# Recognition of desulfoferrodoxin by a minibinder

The target is the superoxide reductase-like (SORL) domain of desulfoferrodoxin from Eubacteriales.

Target sequence: MKRVKFYVCPDCGNILTATGGGELHCCGRKLEPLEARPADEDHAMTVQEIEEDWYITFPHPMRKEHFIRFAAYAATDRVLLVRLYPEQGSELRIPQLRGGGKLYLCCSRDGLFEIKL

Starting binder: GARITRVGNDIYAHFYLPVVPPPGKKPPKGSFIVITVFNATPEEFRAAYEEAEREYRRRLRRYLRQ

Predicted complex (target, then binder):
């Protein structure tokens, strides 16, 4: 069974996704996969249906020093990833995937958080 | 089109979709939804490509309508 892993380079901020057991390197260093934790109240996610999409909002700030780096929606055979940037809205709209899945937010300070969809 | 990457023995196909913001909002600058498909046969990758192309056109129409 392959689980999706997420990586963020601490030097350049590059975001990597993989399912294999191989090593990933960025900026001359070996990256370690982020460990997902259940979303807490500061990293909560509100999910609403709009047409064939999920509209997701969250209370987290989007400031330069403290923001959500990316959101991801992982299903059985694929991952949707949206990179987010400081000073944009705390929201995103992504297509729904069949069979449920997991939704992730990666905070610039507190790491990776997940909820089941 | 699709972009292919290889990590060890795994092959990943990447597809890109435009972000469609909620009504009354602007799309974030330079943002895309990146779809990464893995653990697939050649036929499954082809099907995923066709799906992504259909979804790309659908989302573009939604964006232009707003």
């Amino acid at each position: 069974m392959k689980r999706v892993k997420f990586y963020v380079c601490p030097d350049c901020g590059n975001i990597l996704t993989a399912t294999g057991g191989g090593e990933l390197h960025c900026c001359g260093r070996k990256l370690e996969p982020l460990e997902a934790r259940p979303a807490d109240e500061d990293h909560a996610m509100t999910v609403q249906e709009i047409e064939e999409d999920w509209y997701i909002t969250f209370p987290h700030p989007m400031r330069k020093e403290h923001f959500i780096r990316f959101a991801a929606y992982a299903a059985t055979d694929r991952v949707l990833l949206v990179r987010l940037y400081p000073e944009q809205g705390s929201e995103l709209r992504i297509p729904q995937l069949r069979g449920g899945g997991k939704l992730y937010l990666c905070c610039s300070r507190d790491g990776l958080f997940e909820i089941k969809l | 089109g699709a972009r292919i990457t290889r990590v060890g023995n795994d092959i990943y196909a990447h597809f890109y979709l435009p972000v469609v913001p909620p009504p009354g909002k602007k799309p974030p600058k330079g943002s895309f939804i990146v779809i990464t498909v893995f653990n697939a046969t050649p036929e499954e990758f082809r099907a995923a490509y066709e799906e992504a192309e259909r979804e790309y056109r659908r989302r573009l129409r939604r964006y232009l309508r707003q």

All structures and binding effects described here are computed predictions, not measurements.

## The paired strands and their flanks

The first variant makes the binder substitutions L17Y/V37D/R59Y. Leu17 grazes target Pro95, Val37 rests against target Arg78, and Arg59 meets the target through an Asp53 salt bridge, a hydrogen bond to the Arg93 backbone and contact with Pro95. The variant is predicted to bind far more weakly than the starting design, which remains the baseline. No reliable complex emerges; losing Arg59's charge pairing may contribute.

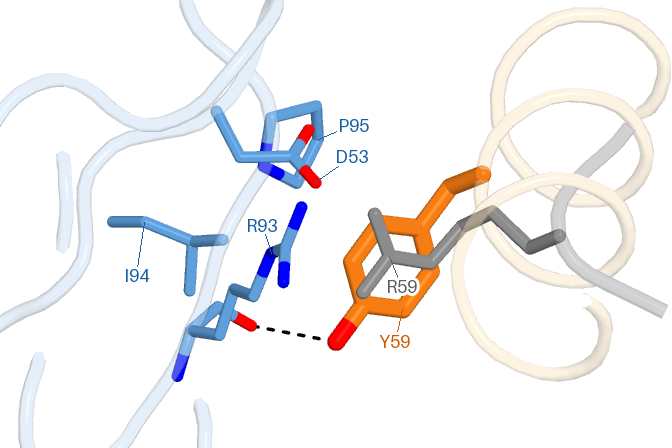
R59Y near target Asp53, Arg93 and Pro95, with the old side chain gray, the new one orange and target residues blue. Dashes in these pictures mark polar contacts in a single prediction; some don't hold up in repeat predictions, and the text doesn't count them.

L17F/K25E enlarges Leu17, beside target Pro95, and reverses the charge of Lys25, a loop residue salt-bridged to target Glu91. Predicted binding is much weaker, and the binder's placement is uncertain. Repulsion between the glutamates is plausible, though an aromatic residue at position 17 may also fit poorly.

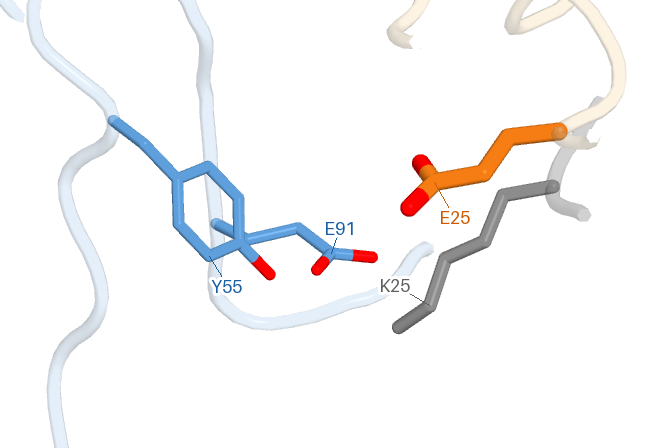
K25E overlaid on the baseline pose, near target Tyr55 and Glu91.

In Y12E/I33N/R58S, the original Tyr12 touches target Ala18 and hydrogen-bonds to the target backbone at Thr19 and Gly20. Ile33 lies against target Leu80, Val82 and Ile94, while Arg58 brushes target Glu52. This variant is expected to bind far more weakly. Its contacts are unresolved, but asparagine probably suits that hydrophobic patch badly.

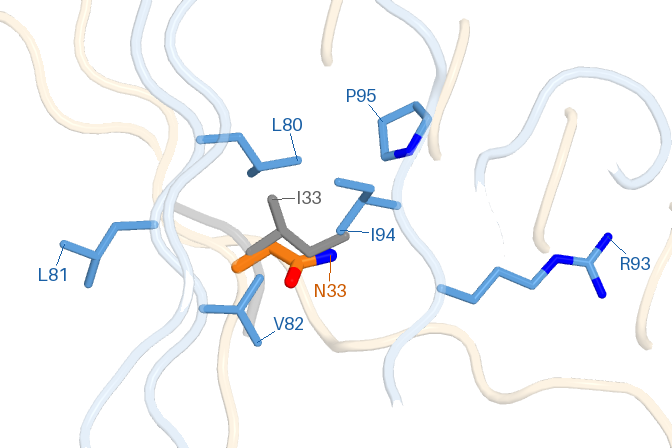
I33N among target Leu80, Val82 and Ile94.

A48I/E51P alters the binder helix opposite target Arg78, which Ala48 skims and Glu51 holds in a salt bridge. Computed binding weakens sharply, leaving no dependable pose. Proline lacks the backbone NH needed for helical hydrogen bonding and may distort the fold.

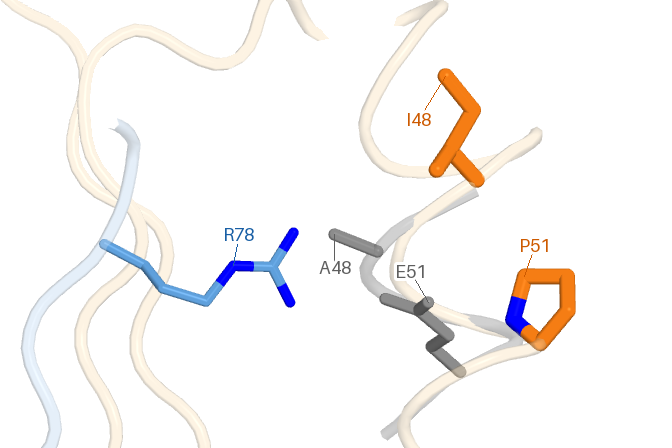
E51P/A48I overlaid on the baseline pose, beside target Arg78.

V34T/V37T/E51T puts threonine in place of Val34, whose backbone pairs with target Leu81, and of Val37 and Glu51, both in contact with target Arg78. The design is predicted to bind much more weakly. Without a trustworthy complex the cause is open, though polar hydroxyls may disturb packing along the strand.

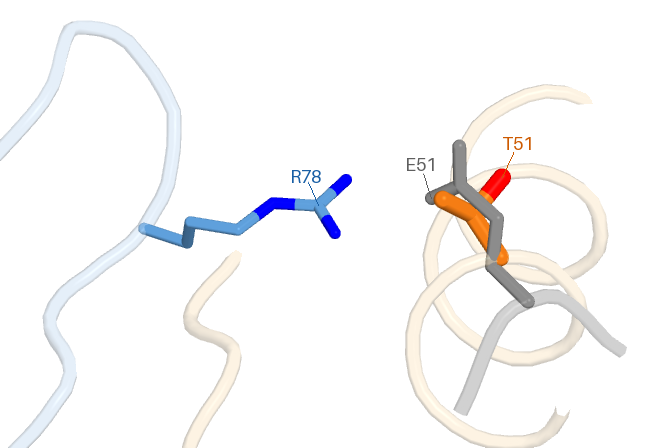
E51T overlaid on the baseline pose, beside target Arg78.

Next comes D10F/I35A/T36S. Asp10 engages target Lys2 and the Gly20 backbone, Ile35 leans on target Arg78 and Leu80, and Thr36 pairs backbones with target Val79. Modelled binding is far weaker, with no settled arrangement. Alanine and serine favor strands less than the branched residues they replace, which could loosen the pairing.

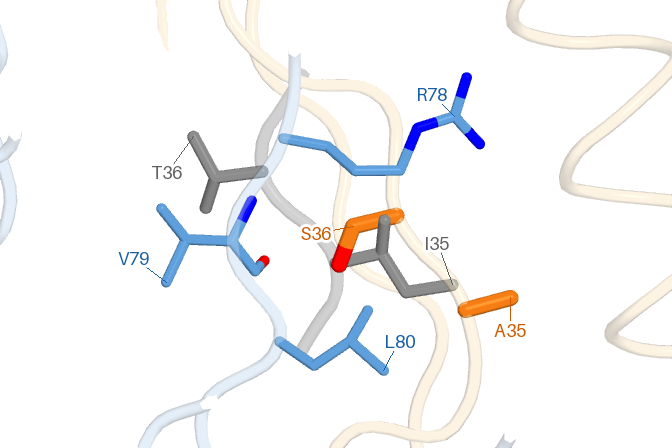
T36S/I35A overlaid on the baseline pose, along target Arg78, Val79 and Leu80.

V7I/A13Y/V37L enlarges three strand residues: Val7 against target Leu24, Val37 against target Arg78, and Ala13, which has no lasting target contact. This variant is predicted to bind far more tightly and becomes the baseline. Ile7 reaches target Gly22 as well as Leu24, Leu37 stays on Arg78, and Tyr13 finds no steady partner on the target. Binder Arg59 gains a salt bridge to target Glu52, while a few other contacts lapse. Fuller hydrophobic packing may help, but no substitution can be credited alone.

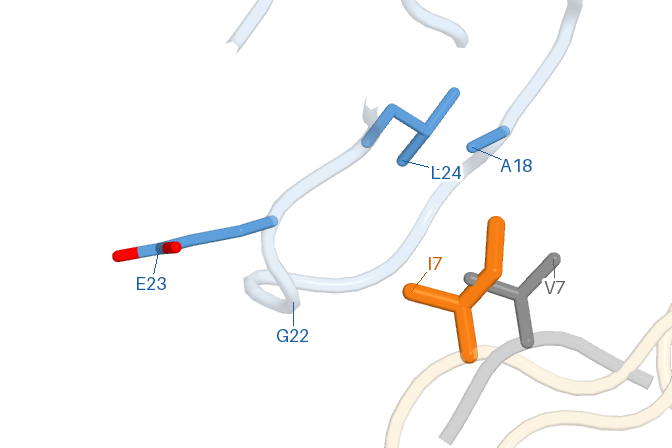
V7I near target Ala18, Gly22 and Leu24.

## The binder loop and the surface around target Thr19

P22D/V34K/T36Q changes Pro22, which sits on target Tyr55, along with Val34 and Thr36, which pair with the target backbone at Leu81 and Val79. Against the new baseline, predicted binding falls steeply. No convincing complex forms; placing a charge against the tyrosine ring or losing threonine's strand preference could be responsible.

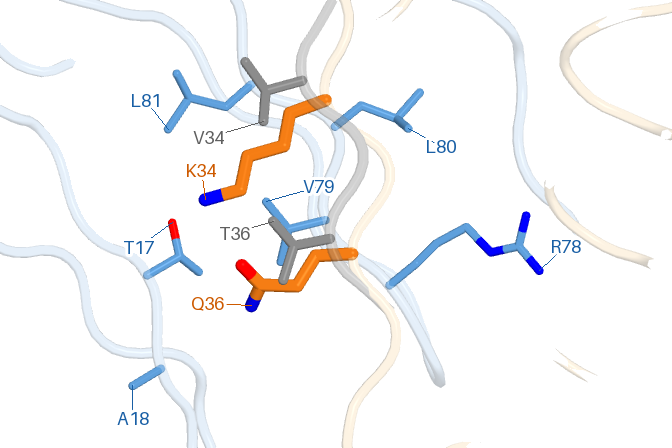
T36Q/V34K overlaid on the baseline pose, near target Thr17, Val79 and Leu81.

Y12A/F38W replaces two aromatic residues. Tyr12 lies along target Ala18 to Gly20, and Phe38 nestles among target Val4, Thr17, Thr19 and Asp77 to Val79. The variant is predicted to bind much more weakly. Ala12 loses steady contact, while Trp38 shifts toward target Met1 and Thr17 to Thr19, giving up the backbone hydrogen bond to target Asp77. Alanine seems too short, and tryptophan perhaps too bulky.

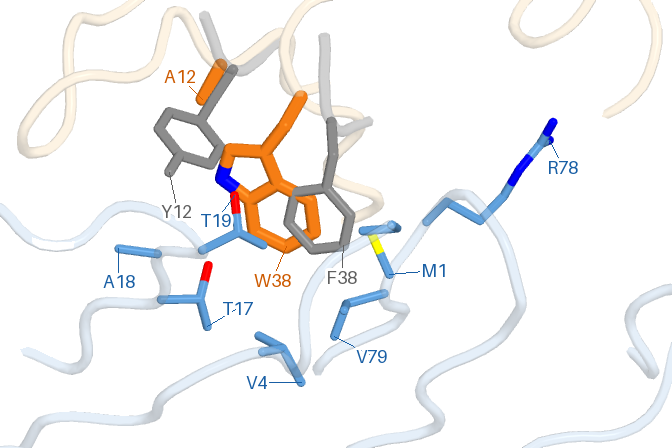
F38W/Y12A with target Met1, Val4, Ala18, Thr19 and Val79.

P28K/F32S affects Pro28, a loop residue against target Gln88, and Phe32, which skirts target Leu81 to Arg83. Binding is computed to be weaker. Lys28 only grazes target Glu91, Ser32 remains marginal, and binder Lys25 loses its salt bridge to Glu91. The proline may help hold the loop in position.

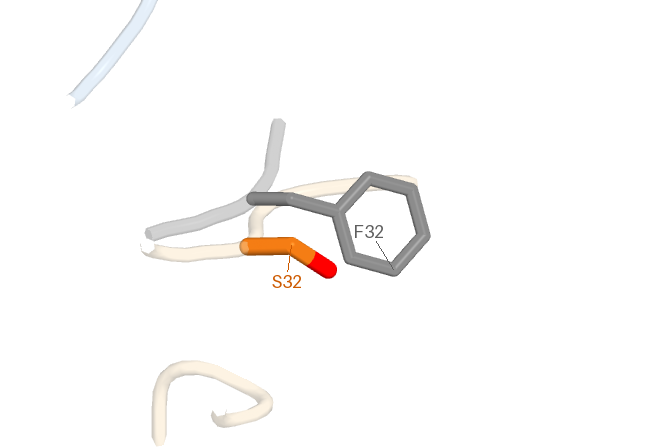
F32S, with no target residue close enough to be drawn.

V34T/A48V revisits Val34, paired with target Leu81, and Ala48, at the fringe of target Arg78. The pair is predicted to weaken binding. Thr34 keeps the backbone bond and Val48 now presses on Arg78, but binder Arg59 loses its salt bridge to target Glu52 and its packing against target Asp53. These mixed changes do not clearly explain the result.

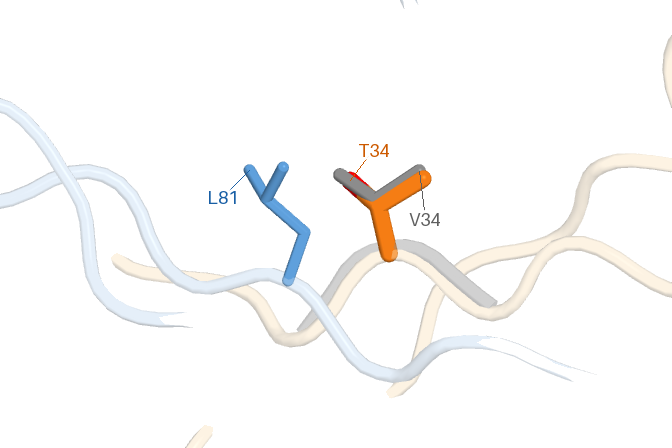
V34T beside target Leu81.

Within the binder loop, V20Q/K25Y replaces Val20, lightly touching target Arg93, and Lys25, the partner of target Glu91. Expected binding is far weaker, and no pose can be trusted. Like glutamate earlier, tyrosine cannot supply the positive charge that Glu91 probably favors.

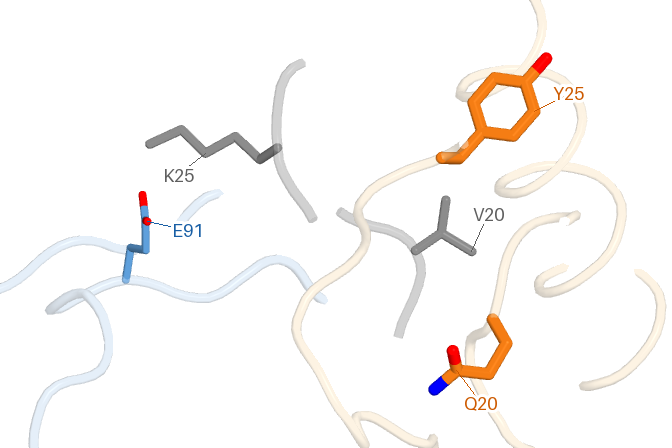
K25Y/V20Q overlaid on the baseline pose, near target Glu91.

D10R/Y12V changes Asp10, now just brushing target Gly20, and Tyr12, which lies along target Ala18 to Gly20. This design is predicted to bind far more weakly. Arg10 makes only glancing contact, Val12 makes none that persists, and binder Ile7 leaves target Gly22 and Leu24. Tyrosine may secure this whole edge, although it is never replaced alone.

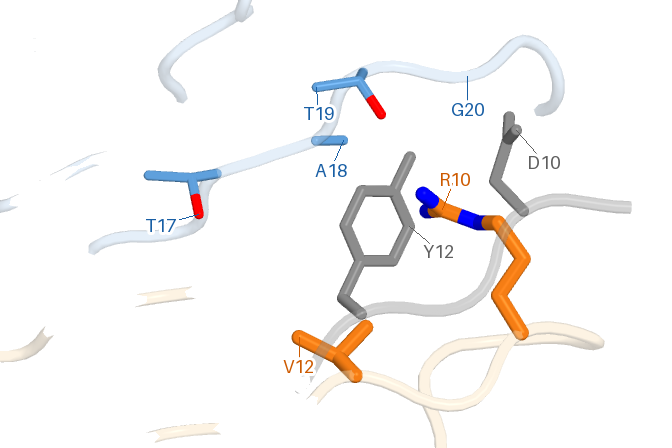
Y12V/D10R along target Thr17, Ala18, Thr19 and Gly20.

P22Y/F38R exchanges Pro22, on target Tyr55, and Phe38, in the hollow by target Thr19 and Val79. A large loss of binding is predicted, without a credible complex. Arginine would bring charge into a partly nonpolar site beside target Arg78, and tyrosine may crowd the loop.

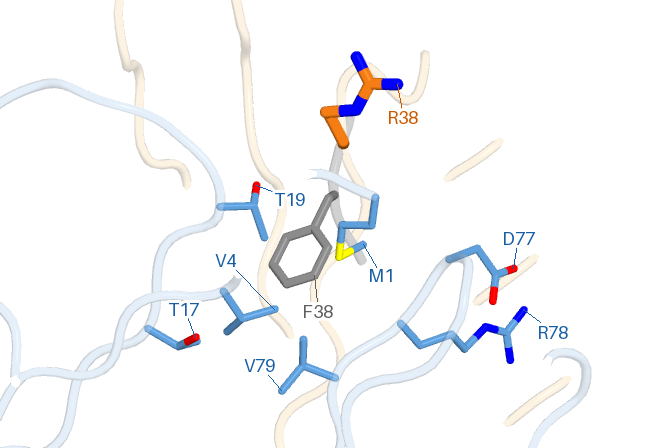
F38R among target Val4, Thr19, Asp77, Arg78 and Val79.

Along the pairing strand, F32V/V34I/T36F replaces Phe32, loosely adjoining target Leu81 to Arg83, and Val34 and Thr36, the backbone partners of target Leu81 and Val79. The variant is modelled to bind much more weakly. Its contacts cannot be assigned, but a phenyl ring at position 36 might obstruct the strands' close approach.

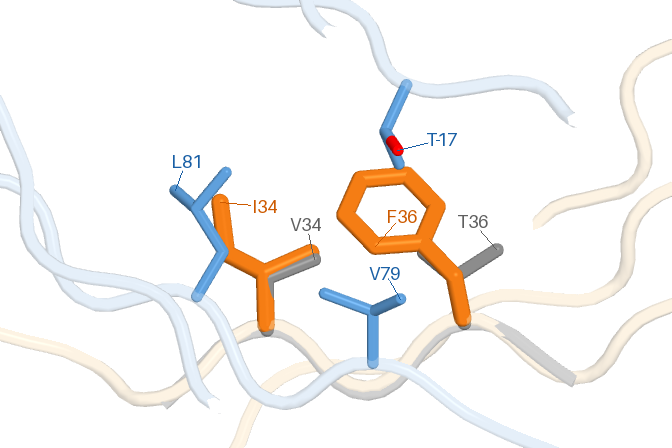
T36F/V34I near target Thr17, Val79 and Leu81.

P23F/P28Q/F38E alters Pro23, just reaching target Arg93, Pro28, on target Gln88, and Phe38 in its hollow. Predicted binding drops greatly. Phe23 and Gln28 keep their predecessors' contacts, whereas Glu38 holds only target Thr19, with a new hydrogen bond, and loses the backbone bond to target Asp77. Position 38 is therefore the likeliest source of the loss.

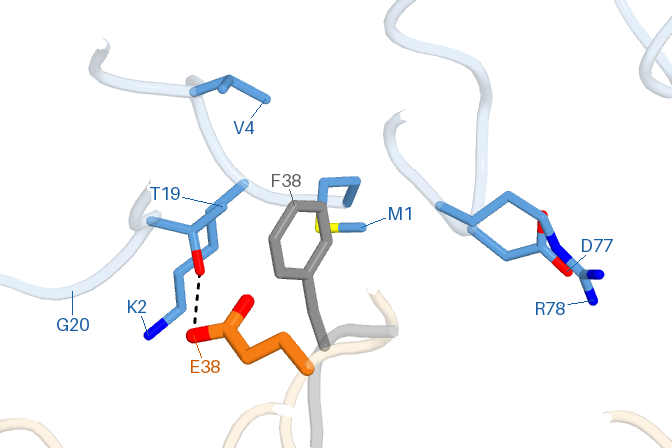
F38E near target Val4, Thr19, Asp77 and Arg78.

F32Y/F38M/R58I combines another replacement of Phe38 with changes to Phe32 and Arg58, which lightly touch target Leu81 to Arg83 and target Glu52, respectively. Predicted binding is about the same, and the baseline stays. Tyr32 remains peripheral and Ile58 has no steady target contact. Met38 lies against target Met1, Thr19 and Val79 without the Asp77 backbone bond, suggesting that a flexible nonpolar chain can stand in for the ring.

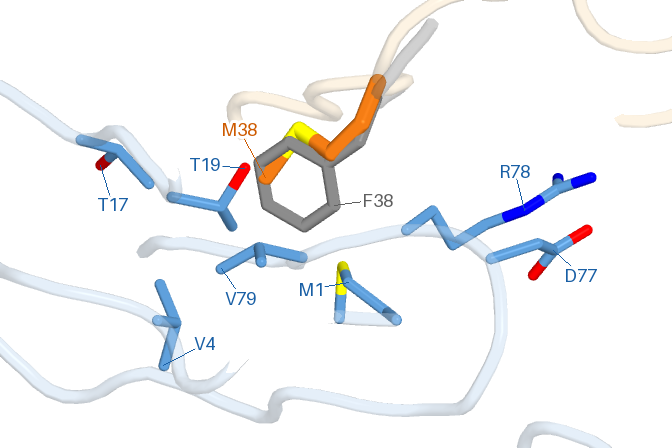
F38M among target Met1, Thr19 and Val79.

## Target Tyr55, Leu81 and the acidic patch

P22A/V34E replaces Pro22, against target Tyr55, and Val34, paired with target Leu81. The variant is predicted to bind more tightly, and both substitutions enter the baseline. Ala22 and Glu34 preserve those contacts, while binder Arg59 loses its salt bridge to target Glu52. The contacts do not explain the gain, and neither substitution is tested alone.

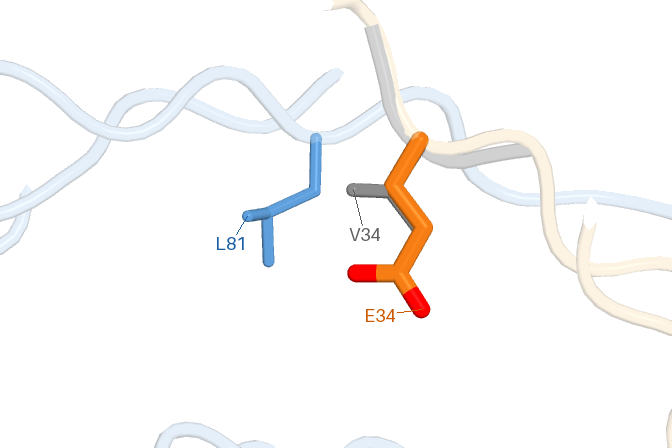
V34E beside target Leu81.

V19A/R62Y changes Val19, a loop residue skimming target Val82 and Arg93, and Arg62, a helix residue salt-bridged to target Glu51 and Glu52. Binding is predicted to be far weaker. Ala19 loses steady contact, Tyr62 hydrogen-bonds to target Arg93, and binder Glu55 now lies near the like-charged target Glu52. The new hydrogen bond probably cannot replace a positive charge facing this acidic patch.

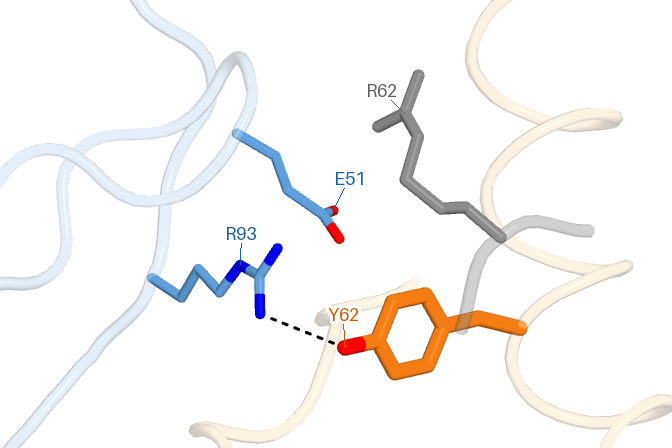
R62Y near target Glu51 and Arg93, with the old binder overlaid on the new pose.

## The interface as a whole

The best design carries V7I/A13Y/P22A/V34E/V37L. It is predicted to bind far more tightly than the start, with a confidently modelled interface.

Final binder: GARITRIGNDIYYHFYLPVVPAPGKKPPKGSFIEITLFNATPEEFRAAYEEAEREYRRRLRRYLRQ

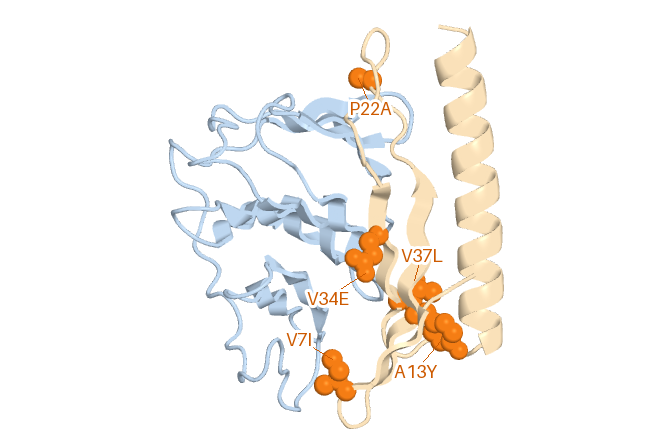
The final complex, with the target pale blue, the binder pale orange and side chains that differ from the start as orange spheres.

The predictions favor a binder strand whose backbone at positions 34, 36 and 38 pairs with target Leu81, Val79 and Asp77. Nonpolar side chains support it: Ile33 on target Leu80, Val82 and Pro95, Ile35 on target Leu80, Leu37 on target Arg78, and phenylalanine or perhaps methionine at 38. On one flank, binder Ile7 and Tyr12 cover target Leu24 and Ala18, and Asp10 pairs with target Lys2. In the binder loop, the predictions favor a small residue at 22 against target Tyr55, Lys25 opposite target Glu91, and Pro28 on target Gln88. From the helix, Arg59 and Arg62 complement the target's acidic Glu51 to Asp53.

Because every variant combines substitutions, these preferences are inferences. With that limit, the predictions argue against removing the binder's positive charges at 25, 59 and 62, shortening Tyr12 or Ile35, making positions 33 or 37 polar, putting proline in the helix, or placing a charge or a larger ring at 38.